The target is the retrovirus-related Pol polyprotein from transposon TNT 1-94, from Pentapetalae.

Target sequence: MSSYKFDIDKFNGSNDFTLWKLKMKAVLVHQGCAAALEAADKLRITMTDDEKKAMLEKAHSLILLSLTDEVLREVSEETTAAGMWKMLEDKFP

Starting nanobody, numbered sequentially along its chain: EVQLVESGGGVVQPGGSLRLSCVASRILSRGNLMAWYRQTPGNQRDWLATISSYGFADYADSVKGRFTVSRDNAKNTVYLQMNSLRPEDTALYYCRDRGGGYWGQGTLVTVSS

This is the structural model for those sequences.
Amino acid sequence: MSSYKFDIDKFNGSNDFTLWKLKMKAVLVHQGCAAALEAADKLRITMTDDEKKAMLEKAHSLILLSLTDEVLREVSEETTAAGMWKMLEDKFP
Amino acid sequence: EVQLVESGGGVVQPGGSLRLSCVASRILSRGNLMAWYRQTPGNQRDWLATISSYGFADYADSVKGRFTVSRDNAKNTVYLQMNSLRPEDTALYYCRDRGGGYWGQGTLVTVSS
Repeated sequence: MSSYKFDIDKFNGSNDFTLWKLKMKAVLVHQGCAAALEAADKLRITMTDDEKKAMLEKAHSLILLSLTDEVLREVSEETTAAGMWKMLEDKFP
Repeated sequence: EVQLVESGGGVVQPGGSLRLSCVASRILSRGNLMAWYRQTPGNQRDWLATISSYGFADYADSVKGRFTVSRDNAKNTVYLQMNSLRPEDTALYYCRDRGGGYWGQGTLVTVSS
């Protein structure tokens, strides 16, 4: 049931970033929050403001929980999942 | 820089409950992860639970279902509710700001009859 939290290796800055991204996106899809990686204005059509907020917060939390401390510190200032995702892609080609 | 102060430790009987608190010197509402660890003499610190700024939590299997982490961002405080305590839960309990790498000084929990 809810013991199925993130069964992926954390991204430590040295492991396979492309594979980690693929697995992280799969987690976000499974949890219903992959849309959080899109621009915020693209979410208005199908969701209430409360549903959008909860989805964005969940995605942000899930990404942080999937990072080691070293990587977490690189993105800790980002307040959105999309911002963190962009920053990770910029820092780890 | 963040200073963390744990409190709420004490002596309880097996099966009892305790609630630990960790007060931070700064606002915890940003994207930081706060975590609880514990340590027995001669051993490494064991991770117990992590909570995001939005209240999403993860737990070690050894405490899942018995311990609950929560936070009150307005009070800069993170809590660990510990239920169904066992003698093996006896340890020094530490709070950590994982984003900044800061540790508290710990609060002692003793589970003993």

None of these binders has been made or tested, so every structure and binding effect is a prediction.

## Round 1: positions 31, 54 and 98

What happens with G to F at position 31 in CDR1, Y to G at position 54 in CDR2 and R to Q at position 98 in CDR3?

Binding is predicted to weaken greatly, so the starting design remains the current lead. Binder G31 skims the target, Y54 rests against target E57 and H60, and R98 forms a salt bridge with target D69. The edits add bulk, remove a ring and erase a charge. Any could matter, and the variant cannot be placed reliably.

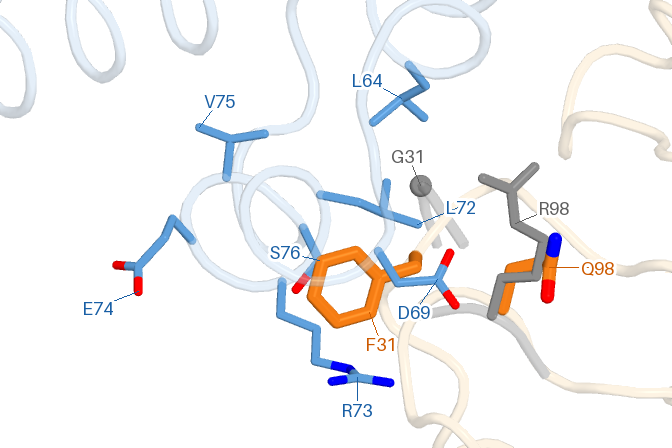
R to Q at position 98 and G to F at position 31 (old gray, new orange) are overlaid on the earlier pose near target L64, D69 and S76 (blue). Throughout, dashed lines are the polar contacts of just the one model drawn; the description keeps to bonds found in a majority of the models.

## Round 2: positions 33, 52 and 96

What about L to P at position 33, S to D at position 52 and R to N at position 96, again one per loop?

These are predicted to weaken binding sharply and are dropped. Binder L33 meets a hydrophobic patch of target L64, L65 and L72, while S52 hydrogen-bonds to target S61 and R96 pairs with target D69. No dependable complex emerges, but proline may distort the backbone, aspartate may bury a charge, and asparagine cannot form a salt bridge.

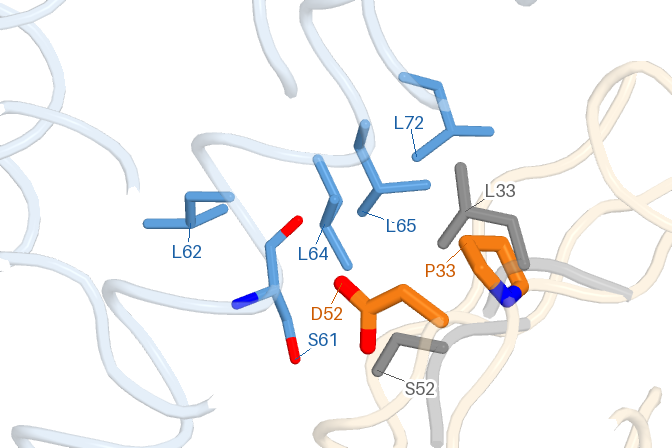
L to P at position 33 and S to D at position 52 are overlaid on the earlier pose near target S61, L64 and L65.

## Round 3: positions 30, 58 and 59

How do R to Q at position 30, D to E at position 58 and Y to F at position 59 fare?

Together they are predicted to strengthen binding, and this design becomes the current lead. None of the old residues holds a steady contact. In CDR2, the longer E58 now forms a salt bridge with target K10 and touches target L65, while F59 meets target S3. In CDR1, Q30 only grazes the target. The new charge pair is a plausible contributor, though no edit is isolated.

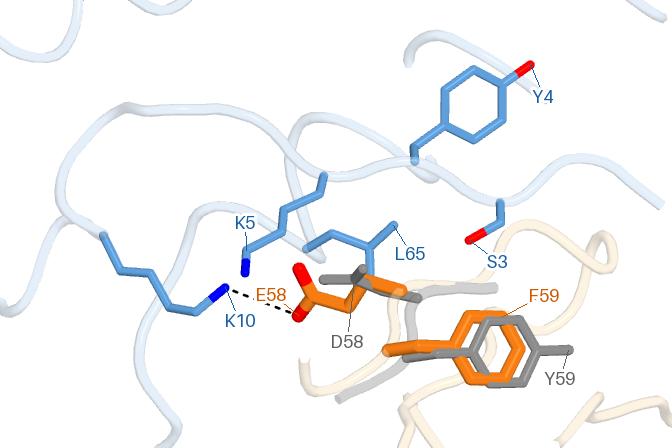
D to E at position 58 and Y to F at position 59 appear with target S3, K10 and L65.

## Round 4: position 54

Does Y to H at position 54 matter?

Predicted binding barely moves, and Y54 stays. The smaller ring keeps contact with target E57 but loses target H60, suggesting that the latter contact is dispensable.

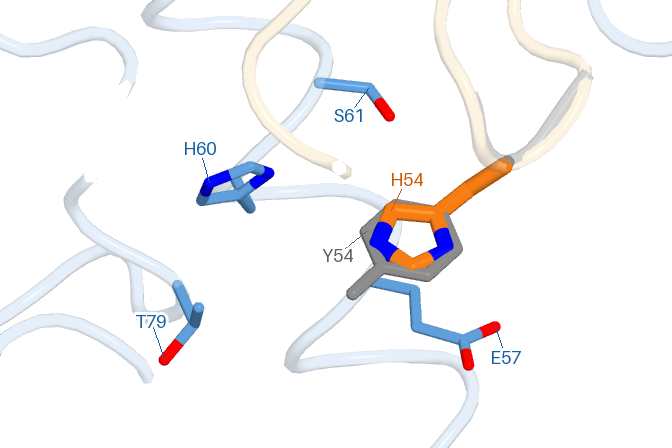
Y to H at position 54 appears with target E57 and H60.

## Round 5: positions 31, 52 and 56

What follows from G to Q at position 31, S to T at position 52 and F to W at position 56?

The trio is predicted to weaken binding greatly and is set aside. Binder Q31 touches target T79 but loses glycine's backbone hydrogen bond to target S76. Binder T52 keeps the bond to target S61 and adds target L65, while W56 trades target Y4 for S2. These contacts do not readily explain so large a loss, though three larger side chains may strain the fit.

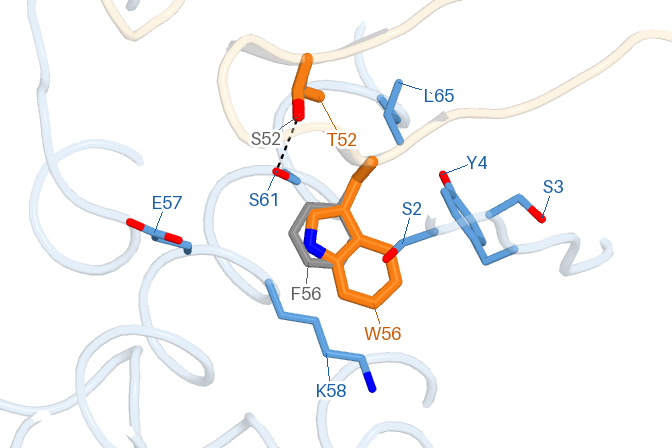
F to W at position 56 and S to T at position 52 appear with target S2, K58 and S61.

## Round 6: position 99

What does G to T at position 99 do in CDR3?

It is predicted to strengthen binding and joins the current lead. Both residues hydrogen-bond to target R73 through their backbone, and neighboring binder R98 now also touches target L72. Threonine is less flexible than glycine and may steady the loop.

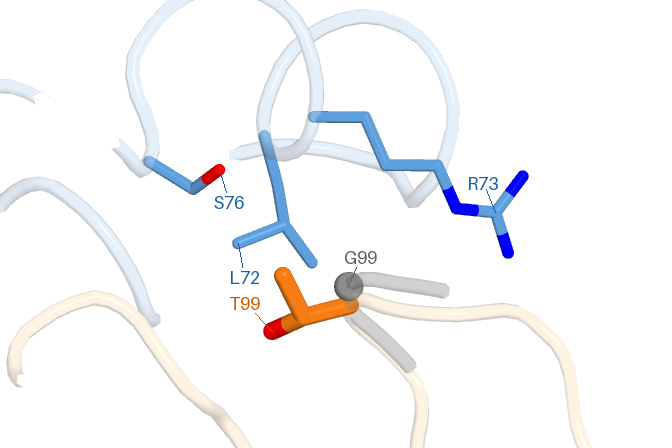
G to T at position 99 appears with target L72 and R73.

## Round 7: position 52

How does S to V at position 52 fare?

This edit is predicted to weaken binding severely, so S52 stays. The variant has no reliable placement. Valine lacks the hydroxyl that bonds to target S61, and its branched shape may also crowd the site.

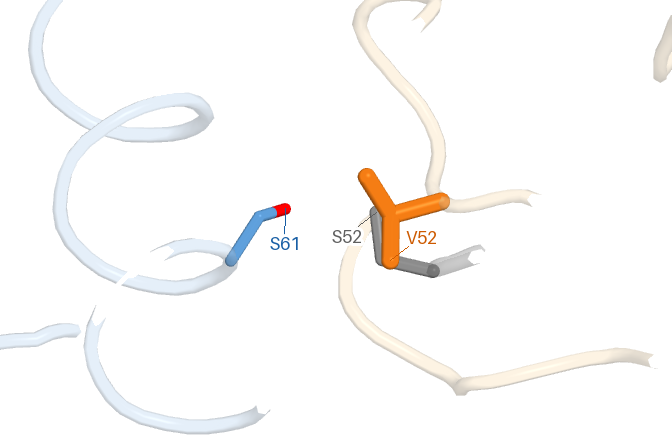
S to V at position 52 appears with target S61.

## Round 8: position 98

What comes of R to Y at position 98?

Binding is predicted to weaken greatly, and the edit is dropped. Binder R98 bridges to target D69, hydrogen-bonds to the backbone of target L67 and lies against target L72. The tyrosine variant yields no trustworthy complex, plausibly because a neutral ring cannot replace the charge pair.

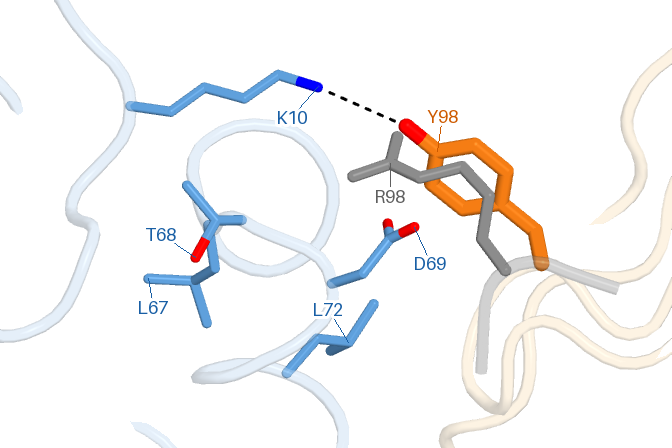
R to Y at position 98 appears with target L67, D69 and L72.

## Round 9: position 96

And R to K at position 96?

The prediction is essentially unchanged, so R96 remains. Lysine preserves both the salt bridge to target D69 and the potentially repulsive closeness to target R73. Either positive side chain seems to serve.

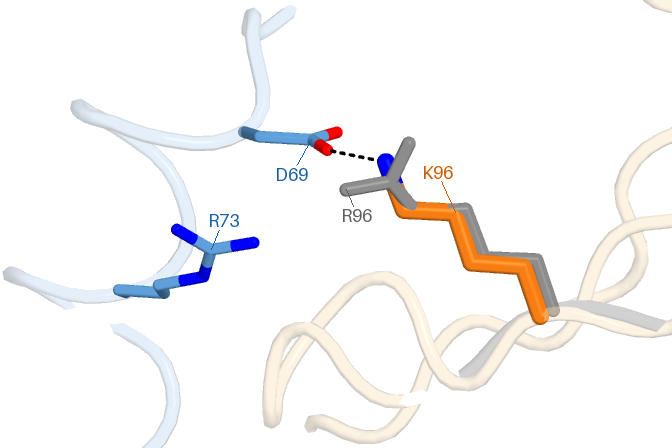
R to K at position 96 appears with target D69 and R73.

## Round 10: position 57

What is the effect of A to T at position 57 in CDR2?

Predicted binding holds about level, and A57 is kept. Its backbone hydrogen-bonds to the backbones of target S2 and Y4. Threonine retains only the bond to Y4, and binder E58 slips off target L65, apparently at little cost.

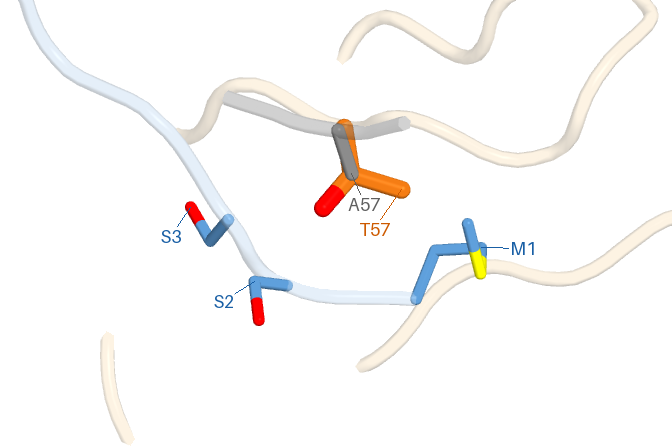
A to T at position 57 appears with target M1, S2 and S3.

## Round 11: positions 57, 98 and 99

What if A to T at position 57 accompanies R to Y at position 98 and T to G at position 99?

The combination is predicted to weaken binding sharply and is discarded. No credible complex forms in the prediction. Losing binder R98's salt bridge to target D69 could suffice, given round 8, and restoring glycine also reverses round 6.

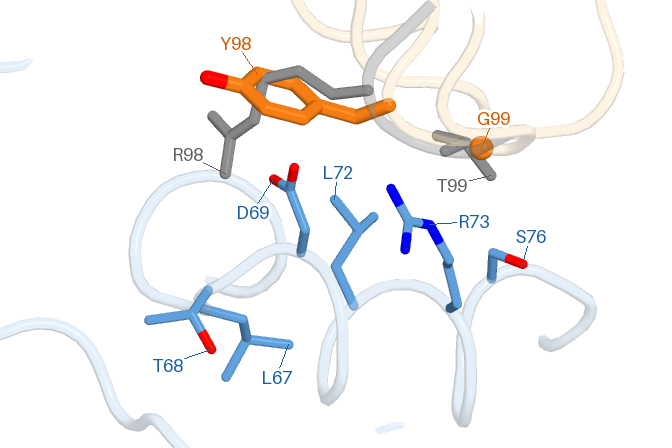
R to Y at position 98 and T to G at position 99 are overlaid on the earlier pose near target D69 and R73.

## Round 12: positions 54, 59 and 100

How about Y to W at position 54, F to L at position 59 and G to A at position 100?

The current lead stands, as these edits are predicted to weaken binding greatly. The edited positions lose target H60, S3 and a faint touch on R73, respectively. Binder E58 also leaves target L65, and binder K64 approaches the like-charged target K5. The damage may be cumulative.

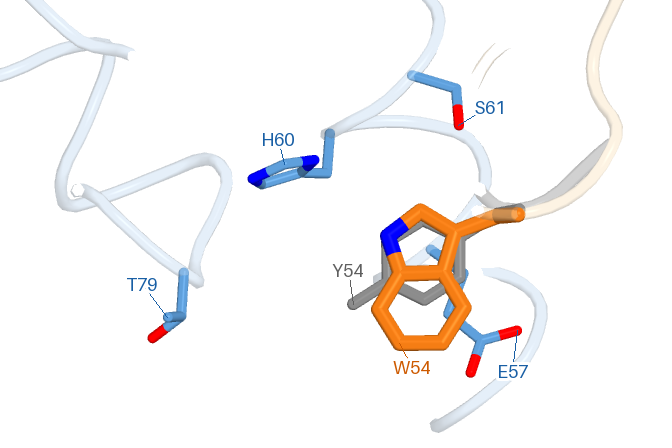
Y to W at position 54 appears with target E57 and H60.

## Round 13: position 98

What does R to K at position 98 do?

It leaves predicted binding about the same, and R98 stays. Lysine loses the contacts with target L67 and L72 but keeps the salt bridge to target D69 and the backbone bond to target R73. Set beside tyrosine's result, this suggests that charge matters most here.

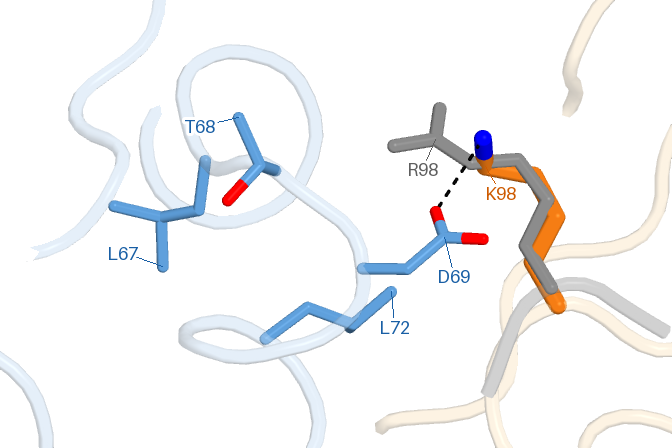
R to K at position 98 appears with target L67, D69 and L72.

## Round 14: positions 31, 56 and 98

What happens with G to L at position 31, F to W at position 56 and R to K at position 98?

They are predicted to weaken binding severely, and none is kept. Binder L31 loses glycine's light contacts, W56 keeps the same partners, and K98 still pairs with target D69. Since lysine alone is tolerated, suspicion falls on bulk at position 31 or 56, both also enlarged in round 5.

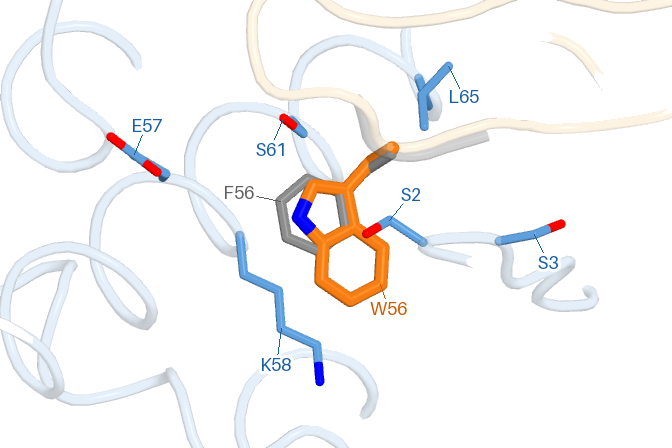
F to W at position 56 appears with target S2, K58 and S61.

## Round 15: position 33

How does L to T at position 33 play out?

Binding is predicted to weaken greatly, so L33 remains. The variant cannot be positioned with confidence. Shorter, polar threonine probably covers target L64, L65 and L72 poorly.

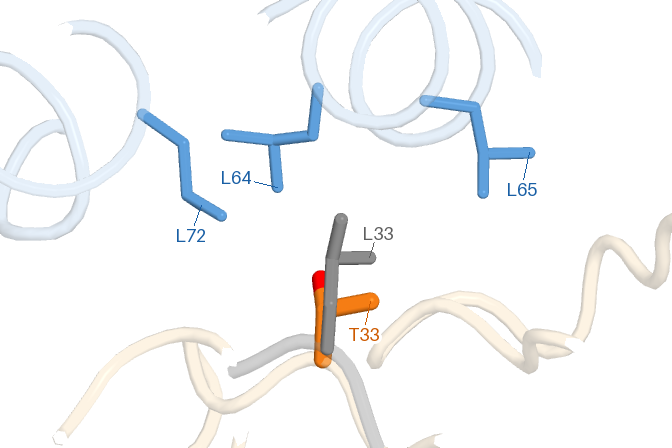
L to T at position 33 is overlaid on the earlier pose near target L64, L65 and L72.

## Round 16: position 58

What about E to Y at position 58?

It is predicted to weaken binding sharply, and E58 stays. No reliable complex emerges. Tyrosine gives up the salt bridge to target K10, and its ring may fit badly beside target L65.

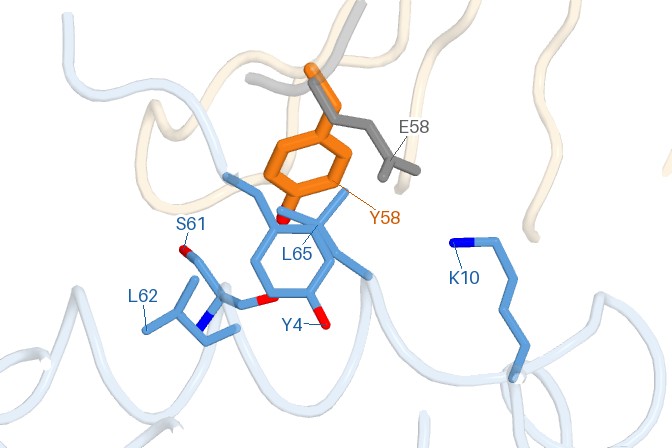
E to Y at position 58 appears with target K10 and L65.

## What this target wants

The best design carries the edits of rounds 3 and 6, giving Q30, E58, F59 and T99, and its interface is predicted with moderate confidence.

Final sequence: EVQLVESGGGVVQPGGSLRLSCVASRILSQGNLMAWYRQTPGNQRDWLATISSYGFAEFADSVKGRFTVSRDNAKNTVYLQMNSLRPEDTALYYCRDRTGGYWGQGTLVTVSS

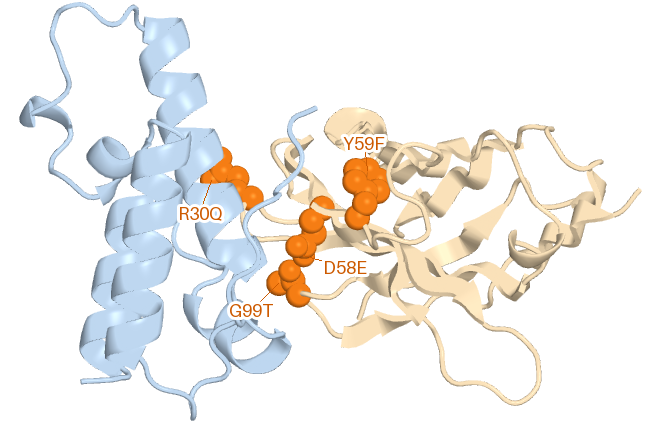
The final complex shows the target in pale blue, the binder in pale orange and the changed side chains as orange spheres.

The predictions favor a binder with hydrophobic leucine at 33 against the target's leucine patch and a small hydroxyl side chain at 52 facing target S61. They favor matched charges too: glutamate at 58 for target K10, and positive residues at 96 and 98 for target D69, with lysine tolerated at either one singly. Threonine is preferred over glycine at 99, tyrosine or histidine serves at 54, and the best design has phenylalanine at 56 and 59.

They argue against threonine at 33, valine at 52, and tyrosine at 58 or 98. Larger residues at 31 and tryptophan at 54 or 56 also look risky, though that evidence comes only from combined edits.